Mutating an antibody Fv against a Halanaerobium protein

The target is a putative Se/S carrier protein-like domain-containing protein from Halanaerobium: METYNLIFTFYSTHLALEFENVLKANQIDVNIIPVPRQISSSCGLSGKIKLQDLEQVKKLAAENKIEYEDIYQVKDQDFKKISN

The starting Fv is: VH: QVQLVESGGGVVRPGRSLRLSCAASGFTFSSYIMNWVRQAPGKGLEWVAYIHLDGKVTYYRDSVKGRFTISRDDSKNTLYLQMNSLRTEDTAVYYCARTTIKSIGEYTLTLLMDVWGLGTTVTVSS VL: DIVMTQSPLSLSVTPGEPASISCRSSQSLLRKYGLNYLDWYLQKPGHSPQLLIYLASKRFSGVPDRFSGSGSGTEYTLKISRVEAEDVGVYYCMQTYIDPYTFGQGTKLEIK

Modelled complex:
Amino acid sequence: METYNLIFTFYSTHLALEFENVLKANQIDVNIIPVPRQISSSCGLSGKIKLQDLEQVKKLAAENKIEYEDIYQVKDQDFKKISN
Amino acid sequence: QVQLVESGGGVVRPGRSLRLSCAASGFTFSSYIMNWVRQAPGKGLEWVAYIHLDGKVTYYRDSVKGRFTISRDDSKNTLYLQMNSLRTEDTAVYYCARTTIKSIGEYTLTLLMDVWGLGTTVTVSS
Amino acid sequence: DIVMTQSPLSLSVTPGEPASISCRSSQSLLRKYGLNYLDWYLQKPGHSPQLLIYLASKRFSGVPDRFSGSGSGTEYTLKISRVEAEDVGVYYCMQTYIDPYTFGQGTKLEIK
Repeated sequence: METYNLIFTFYSTHLALEFENVLKANQIDVNIIPVPRQISSSCGLSGKIKLQDLEQVKKLAAENKIEYEDIYQVKDQDFKKISN
Repeated sequence: QVQLVESGGGVVRPGRSLRLSCAASGFTFSSYIMNWVRQAPGKGLEWVAYIHLDGKVTYYRDSVKGRFTISRDDSKNTLYLQMNSLRTEDTAVYYCARTTIKSIGEYTLTLLMDVWGLGTTVTVSS
Repeated sequence: DIVMTQSPLSLSVTPGEPASISCRSSQSLLRKYGLNYLDWYLQKPGHSPQLLIYLASKRFSGVPDRFSGSGSGTEYTLKISRVEAEDVGVYYCMQTYIDPYTFGQGTKLEIK
């Protein structure tokens, strides 16, 4: 069973919604969820994706198609910020 | 035809609670992000909170976080603001406002607070 | 939070004359593709706010073309080419670039 391992945060609501739209258009599973209470974020929305999709999502950001604030990896109920 | 009507305002002492309601009509309520915005007497506008389409994602300005709860009941086309532990600085007219999600380009959108209610007055005084 | 500063805070305009209202943000509101996430609202006396301009320069539906917006980055301007009696009220800029959304302190426009 695949699990979602990454949480993306955003500076604003419009960025979170753009992120969802673009990822769906590129056949990437994404769940928009409330920002977990352990994470500090400018926006109340976060995007949860599978670890296996990280490189494709980073490529979309490098192509200026999406924008995010920070990336967190979820491991054993802990949240670890990882590099952009 | 598109309309938002707030109710539930009143005069209360500090530390008490009030529940505001916003009745929506003329549009598909469940398709919109909803907001509360307030205006203290003689002052400017201040955004308070929003709630996303599914009712689970909320965001609050820092000064009300932990005291106010925004919620929605899509079956009743109603937005709510539960205000606990009220303070004198919460005294204001409270507006509900809907947000339309507008696509601007292939990868971009913006959020428009395009419909506002009439406002309901909350006065918190000793 | 992004601080929005308006000037002037009050102005009186002879009917038929132009008006100009400035809004400055504490940080840039400019995003990719040249988009500036700055909106303008009018609150007429005794009424709730109404959206006039979005993305710095785009008129919302039903807004007369005497209203125009311009600016980029940290500096924005709302202009009314010929002020009419119905334009009386308080004008607010608001940024939608970074949550939480923040408004300027307002500019009261009066007819003289």

The site centers on the target helix from T13 to A25, flanked by Y11 and S12, P34, S42 to L45, and N64 to E69. Binder residues are marked HC (heavy chain) or LC (light chain), and unmarked residues are the target's. Numbering is sequential along each chain. All structures and binding outcomes here come from computation, and none is a laboratory measurement.

The first variant is HC Y59S + LC I98R. HC Y59 hydrogen-bonds to the S42 backbone and lies against C43 and G44, while LC I98 grazes Y11, S12 and S42. Predicted affinity rises, and both mutations are kept. HC S59 makes no lasting contact, but LC R98 rests on Y11, hydrogen-bonds to S42 and forms a salt bridge with E69, which probably outweighs the lost tyrosine.

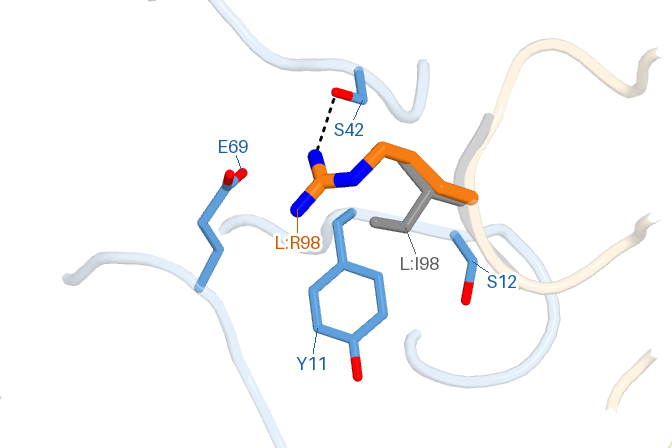
LC I98R is shown with the old side chain gray, the new one orange, and target Y11, S12, S42 and E69 blue. Each close-up shows one of several predicted models, with close polar atoms joined by dashes; the text follows the consensus of the predictions, so the two can differ.

HC T108Y + LC Y37Q changes a threonine that brushes E18 and a tyrosine lying against H14. This variant is predicted to bind far less tightly than the best design so far and is dropped. HC Y108 reaches E18 and N64, and LC Q37 still meets H14, but LC K32 and LC Y33 lose their hydrogen bonds to the N64 backbone, a possible cause.

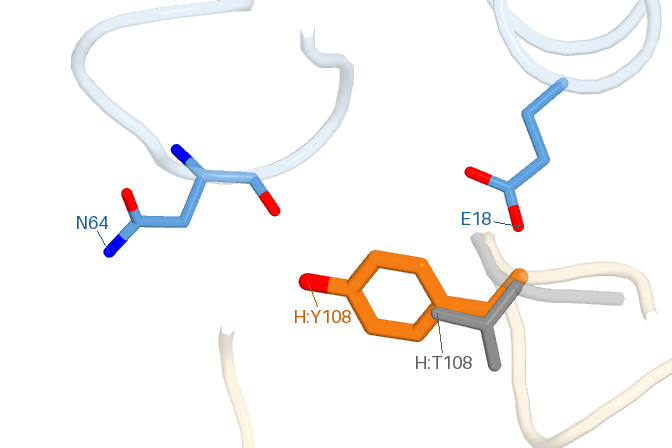
HC T108Y is shown with E18 and N64.

LC Y37V + LC T96S replaces the same tyrosine on H14 and a threonine that skims S12 and H14. A large predicted impairment follows, and neither is kept. LC S96 gains a backbone hydrogen bond to S12, but LC V37 seems too short to reach H14, and LC R31 loses its salt bridge to E67.

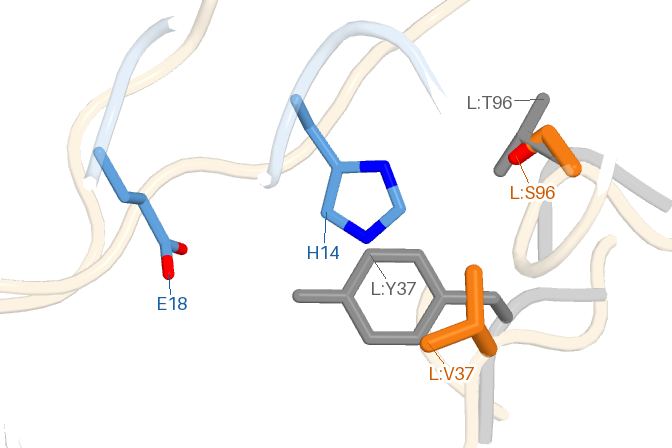
LC Y37V + LC T96S is shown with H14 and E18.

HC H52Y + LC R31S + LC Y37S + LC Y97D alters residues that contact, respectively, T13 and L45; H14, E18 and E67; H14; and Y11. Computed affinity falls sharply, and the variant is discarded. It cannot be placed reliably on the target, so contacts cannot explain the loss.

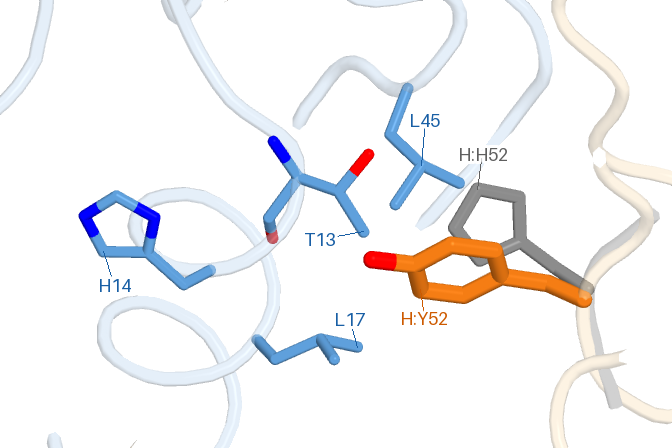
HC H52Y is laid onto the earlier design's pose beside T13, H14, L17 and L45.

In HC V57I + LC Y33K, the outgoing valine sits on P34, G44 and L45, and the tyrosine hydrogen-bonds to the N64 backbone. Modelled binding is tighter, making this the best design so far. HC I57 spans I32, I33, P34 and L45, while LC K33 pairs with E18 and bonds to the K65 backbone. Wider hydrophobic contact and the new charge pair may both help.

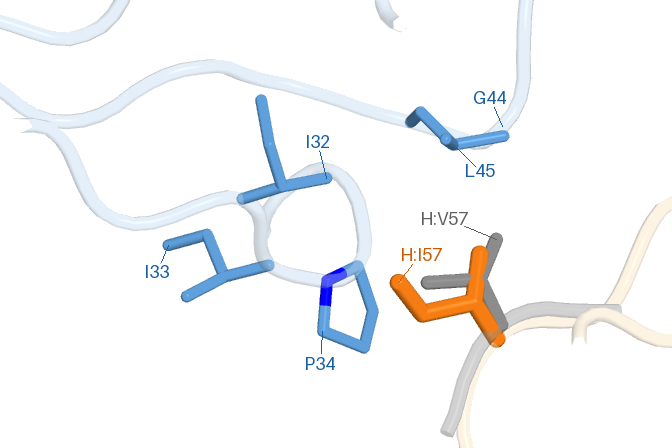
HC V57I is shown with I32, I33, P34, G44 and L45.

HC T108K + LC R31K changes the threonine near E18 and an arginine that hydrogen-bonds to H14, leans on L15 and pairs with E67. Predicted binding suffers greatly, and the pair is dropped. HC K108 makes only glancing contacts, and LC K31 retains only L15, suggesting that lysine's charge cannot replace arginine's reach and hydrogen bonding.

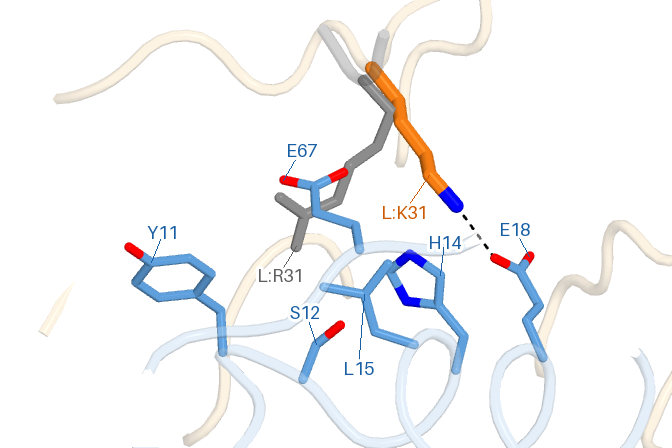
LC R31K is shown with H14, L15, E18 and E67.

LC R31S + LC Y97R removes that arginine from H14, L15 and E67 and replaces a tyrosine that grazes Y11, S12 and H14. Expected affinity is about level, so the best design so far stands. LC S31 loses touch with the target, but LC R97 takes over the E67 salt bridge, apparently compensating.

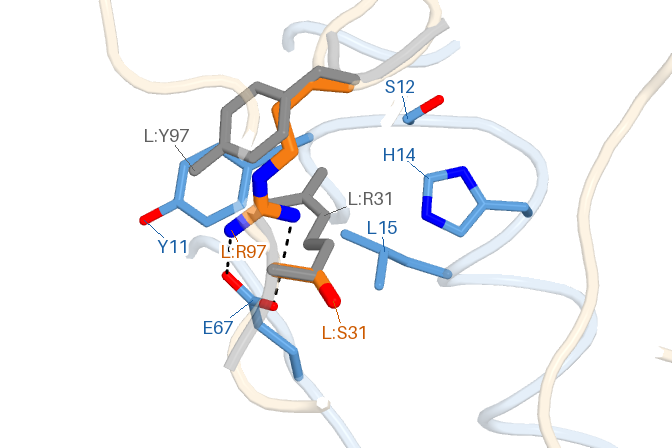
LC R31S + LC Y97R is shown with H14, L15 and E67.

HC Y50L + LC Y97I replaces two tyrosines, the first hydrogen-bonded to T13 and resting on L45, the second skimming Y11, S12 and H14. The variant is predicted to bind less tightly and is set aside. LC I97 remains peripheral, while HC L50 only brushes T13, so the missing ring and hydroxyl are the likelier cause.

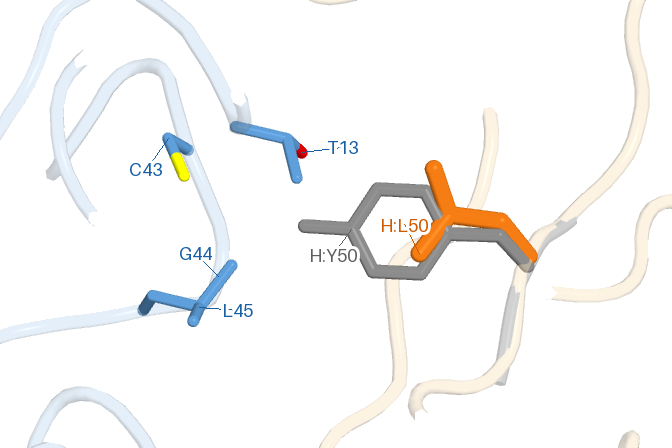
HC Y50L is shown with T13, C43, G44 and L45.

Next is HC I33W + LC D99T. HC I33 lightly touches T13 and L17, while LC D99 hydrogen-bonds to S12 and T13, lies against C43 and pairs backbones with Y11. The computed result is much weaker binding, and neither is kept. HC W33 settles on T13 and L45 as HC Y50 loses both, and LC T99 trades its S12 and T13 bonds for the S42 and C43 backbones. Either rearrangement could be responsible.

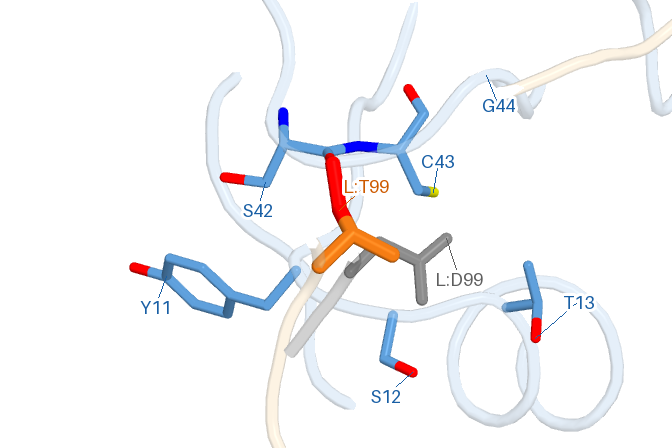
LC D99T is shown with Y11, S12, T13, S42 and C43.

HC Y107F + LC Y101R changes one tyrosine lying on V22 and A25 and another that grazes S12 and T13. Predicted affinity is about unchanged, and the pair is not adopted. HC F107 covers N21, V22 and A25, so the hydroxyl seems dispensable, and LC R101 finds no stable partner.

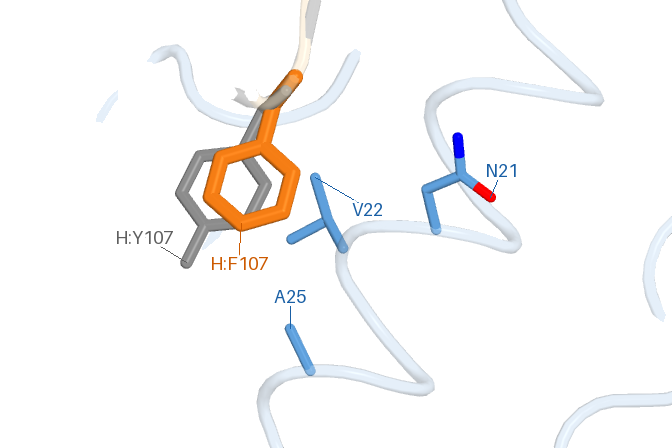
HC Y107F is shown with N21, V22 and A25.

LC K33I + LC R98S removes the lysine contacting E18 and K65 and the arginine contacting Y11, S42 and E69. The modelled grip is weaker, so both basic residues stay. LC I33 only brushes N64, and LC S98 bonds to the Y11 backbone. Losing two salt bridges is the probable cost.

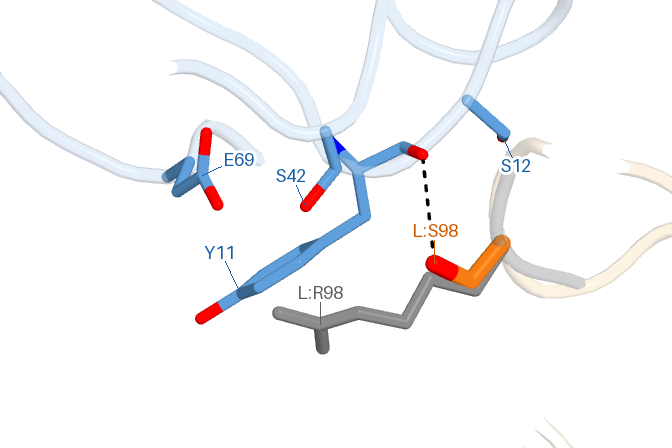
LC R98S is shown with Y11, S12, S42 and E69.

In HC H52Y + HC S103Y + HC Y107F + LC K32L, the outgoing histidine touches L45, the serine nothing consistently, the tyrosine V22 and A25, and the lysine N64. Predicted binding improves, and all four are carried forward. HC Y52 bridges L17 and L45, HC F107 adds N21, and HC Y103 and LC L32 graze N21 and N64 respectively. HC L109 also gains H14, and HC L111 gains L17. Fuller packing along the helix may explain the gain, though no one mutation can be credited.

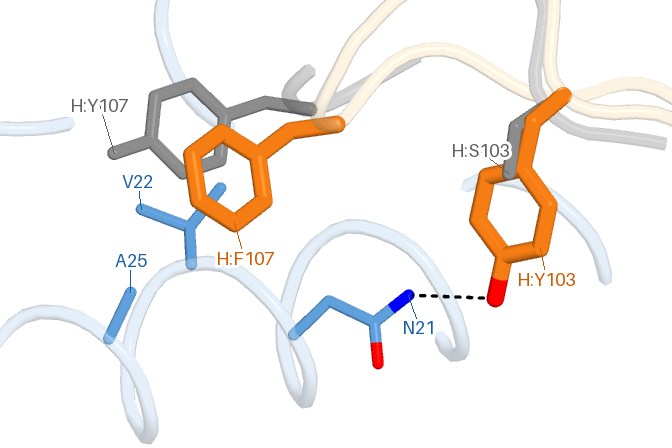
HC S103Y + HC Y107F is shown with N21, V22 and A25.

HC L111F + LC Y97L changes a leucine seated on T13, H14 and L17 and a tyrosine skimming S12 and H14. Computed affinity drops steeply, and the variant is discarded. HC F111 meets the same residues and the LC L97 backbone bonds to S12, but HC Y50 loses G44 and L45, and HC I57 loses I32. The bulkier ring may shift the heavy chain's fit.

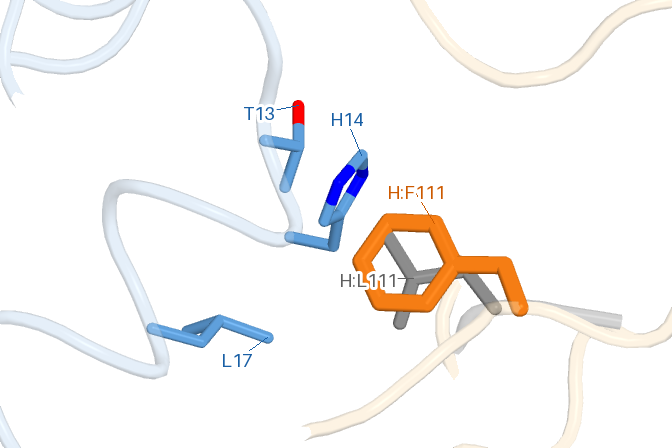
HC L111F is shown with T13, H14 and L17.

HC T108V + HC L109D + HC L111F + LC D99T alters the threonine near E18, two leucines that together cover T13, H14, L17 and E18, and the aspartate at Y11 to T13 and C43. The variant is predicted to bind far less tightly and is dropped. No dependable pose emerges, so a penalty for burying HC D109 near the acidic E18 is only a guess.

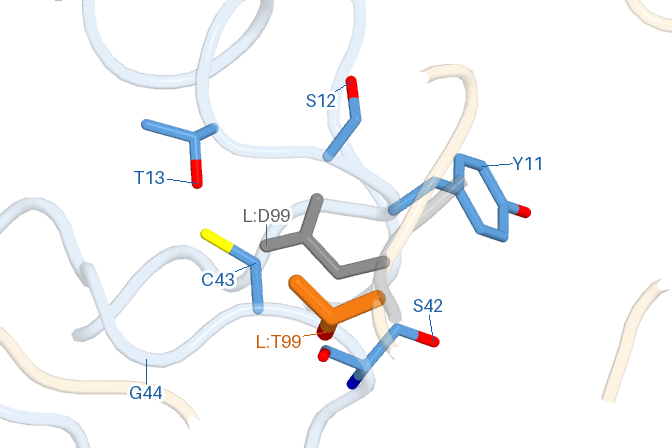
LC D99T is laid onto the earlier design's pose beside Y11, S12, T13 and C43.

HC L109H + LC D99N replaces the leucine on H14, L17 and E18 and the aspartate that bonds to both the side chain and backbone of T13. Predicted binding is impaired, and neither is kept. HC H109 retains those neighbors but trades a hydrogen bond with E18 for one with H14, and HC I101 loses L17. LC N99 bonds to S12 and T13 but misses the T13 backbone. Poorer hydrophobic cover and the lost carboxylate may both matter.

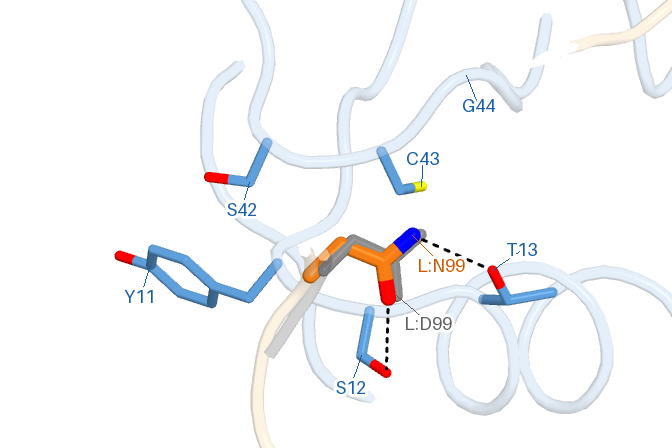
LC D99N is shown with Y11, S12, T13 and C43.

LC R31D + LC Y97R changes the arginine now contacting S12, H14, L15 and E67, and the tyrosine near S12 and H14. Expected affinity roughly matches that of the best design so far, which stands. LC D31 makes no lasting contact, LC R97 pairs with E67, and LC L32 settles on N64 and E67. Again, an arginine at either position seems able to serve E67.

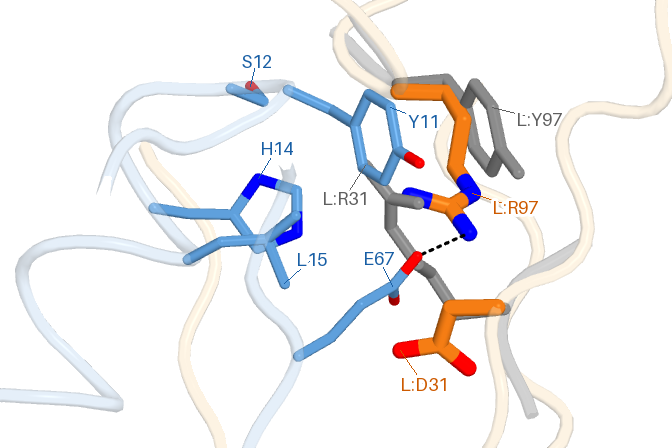
LC R31D + LC Y97R is shown with S12, H14, L15 and E67.

HC L109H + LC D99S again replaces the leucine on H14, L17 and E18 and the aspartate bonded to T13. Modelled binding is far weaker, and the pair is dropped. HC H109 makes the same contacts as before, while LC S99 holds Y11 and C43 but has no bond to T13. Only this position differs from the asparagine variant, so that missing bond plausibly explains the larger loss.

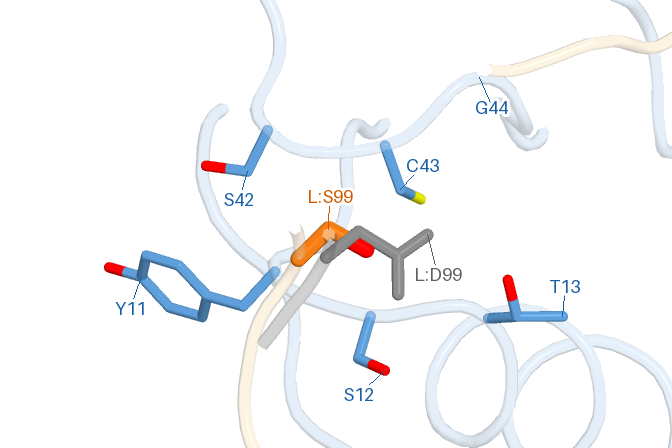
LC D99S is shown with Y11, S12, T13 and C43.

The best design overall carries HC H52Y + HC V57I + HC Y59S + HC S103Y + HC Y107F + LC K32L + LC Y33K + LC I98R. It is predicted to bind far better than the start, with a confidently modelled interface.

Its sequence is: VH: QVQLVESGGGVVRPGRSLRLSCAASGFTFSSYIMNWVRQAPGKGLEWVAYIYLDGKITSYRDSVKGRFTISRDDSKNTLYLQMNSLRTEDTAVYYCARTTIKYIGEFTLTLLMDVWGLGTTVTVSS VL: DIVMTQSPLSLSVTPGEPASISCRSSQSLLRLKGLNYLDWYLQKPGHSPQLLIYLASKRFSGVPDRFSGSGSGTEYTLKISRVEAEDVGVYYCMQTYRDPYTFGQGTKLEIK

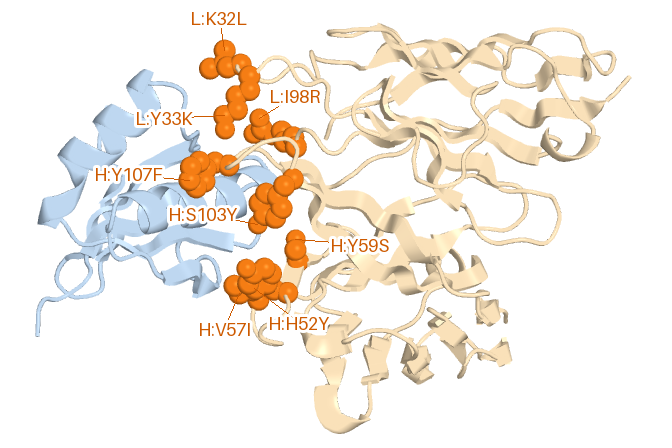
The final complex shows the target pale blue, the binder pale orange and the mutated side chains as orange spheres.

Against this target, the predictions favor hydrophobic cover from the heavy chain: leucines at HC 109 and HC 111 on the helix, HC I101 on L17, an aromatic ring at HC 107 over V22 and A25, HC Y52 between L17 and L45, and HC I57 on I32 to P34. They favor hydrogen bonds to T13 from HC Y50 and LC D99, and the ring of LC Y37 against H14. The target's glutamates are best met by basic light-chain residues, with LC K33 for E18, LC R98 for E69, and an arginine at LC 31 or LC 97 for E67. Although the mutations come in groups, the predictions argue against smaller residues at LC 37 or HC 50, polar ones at HC 109, extra bulk at HC 111, replacing LC D99, and leaving E67 without a charged partner.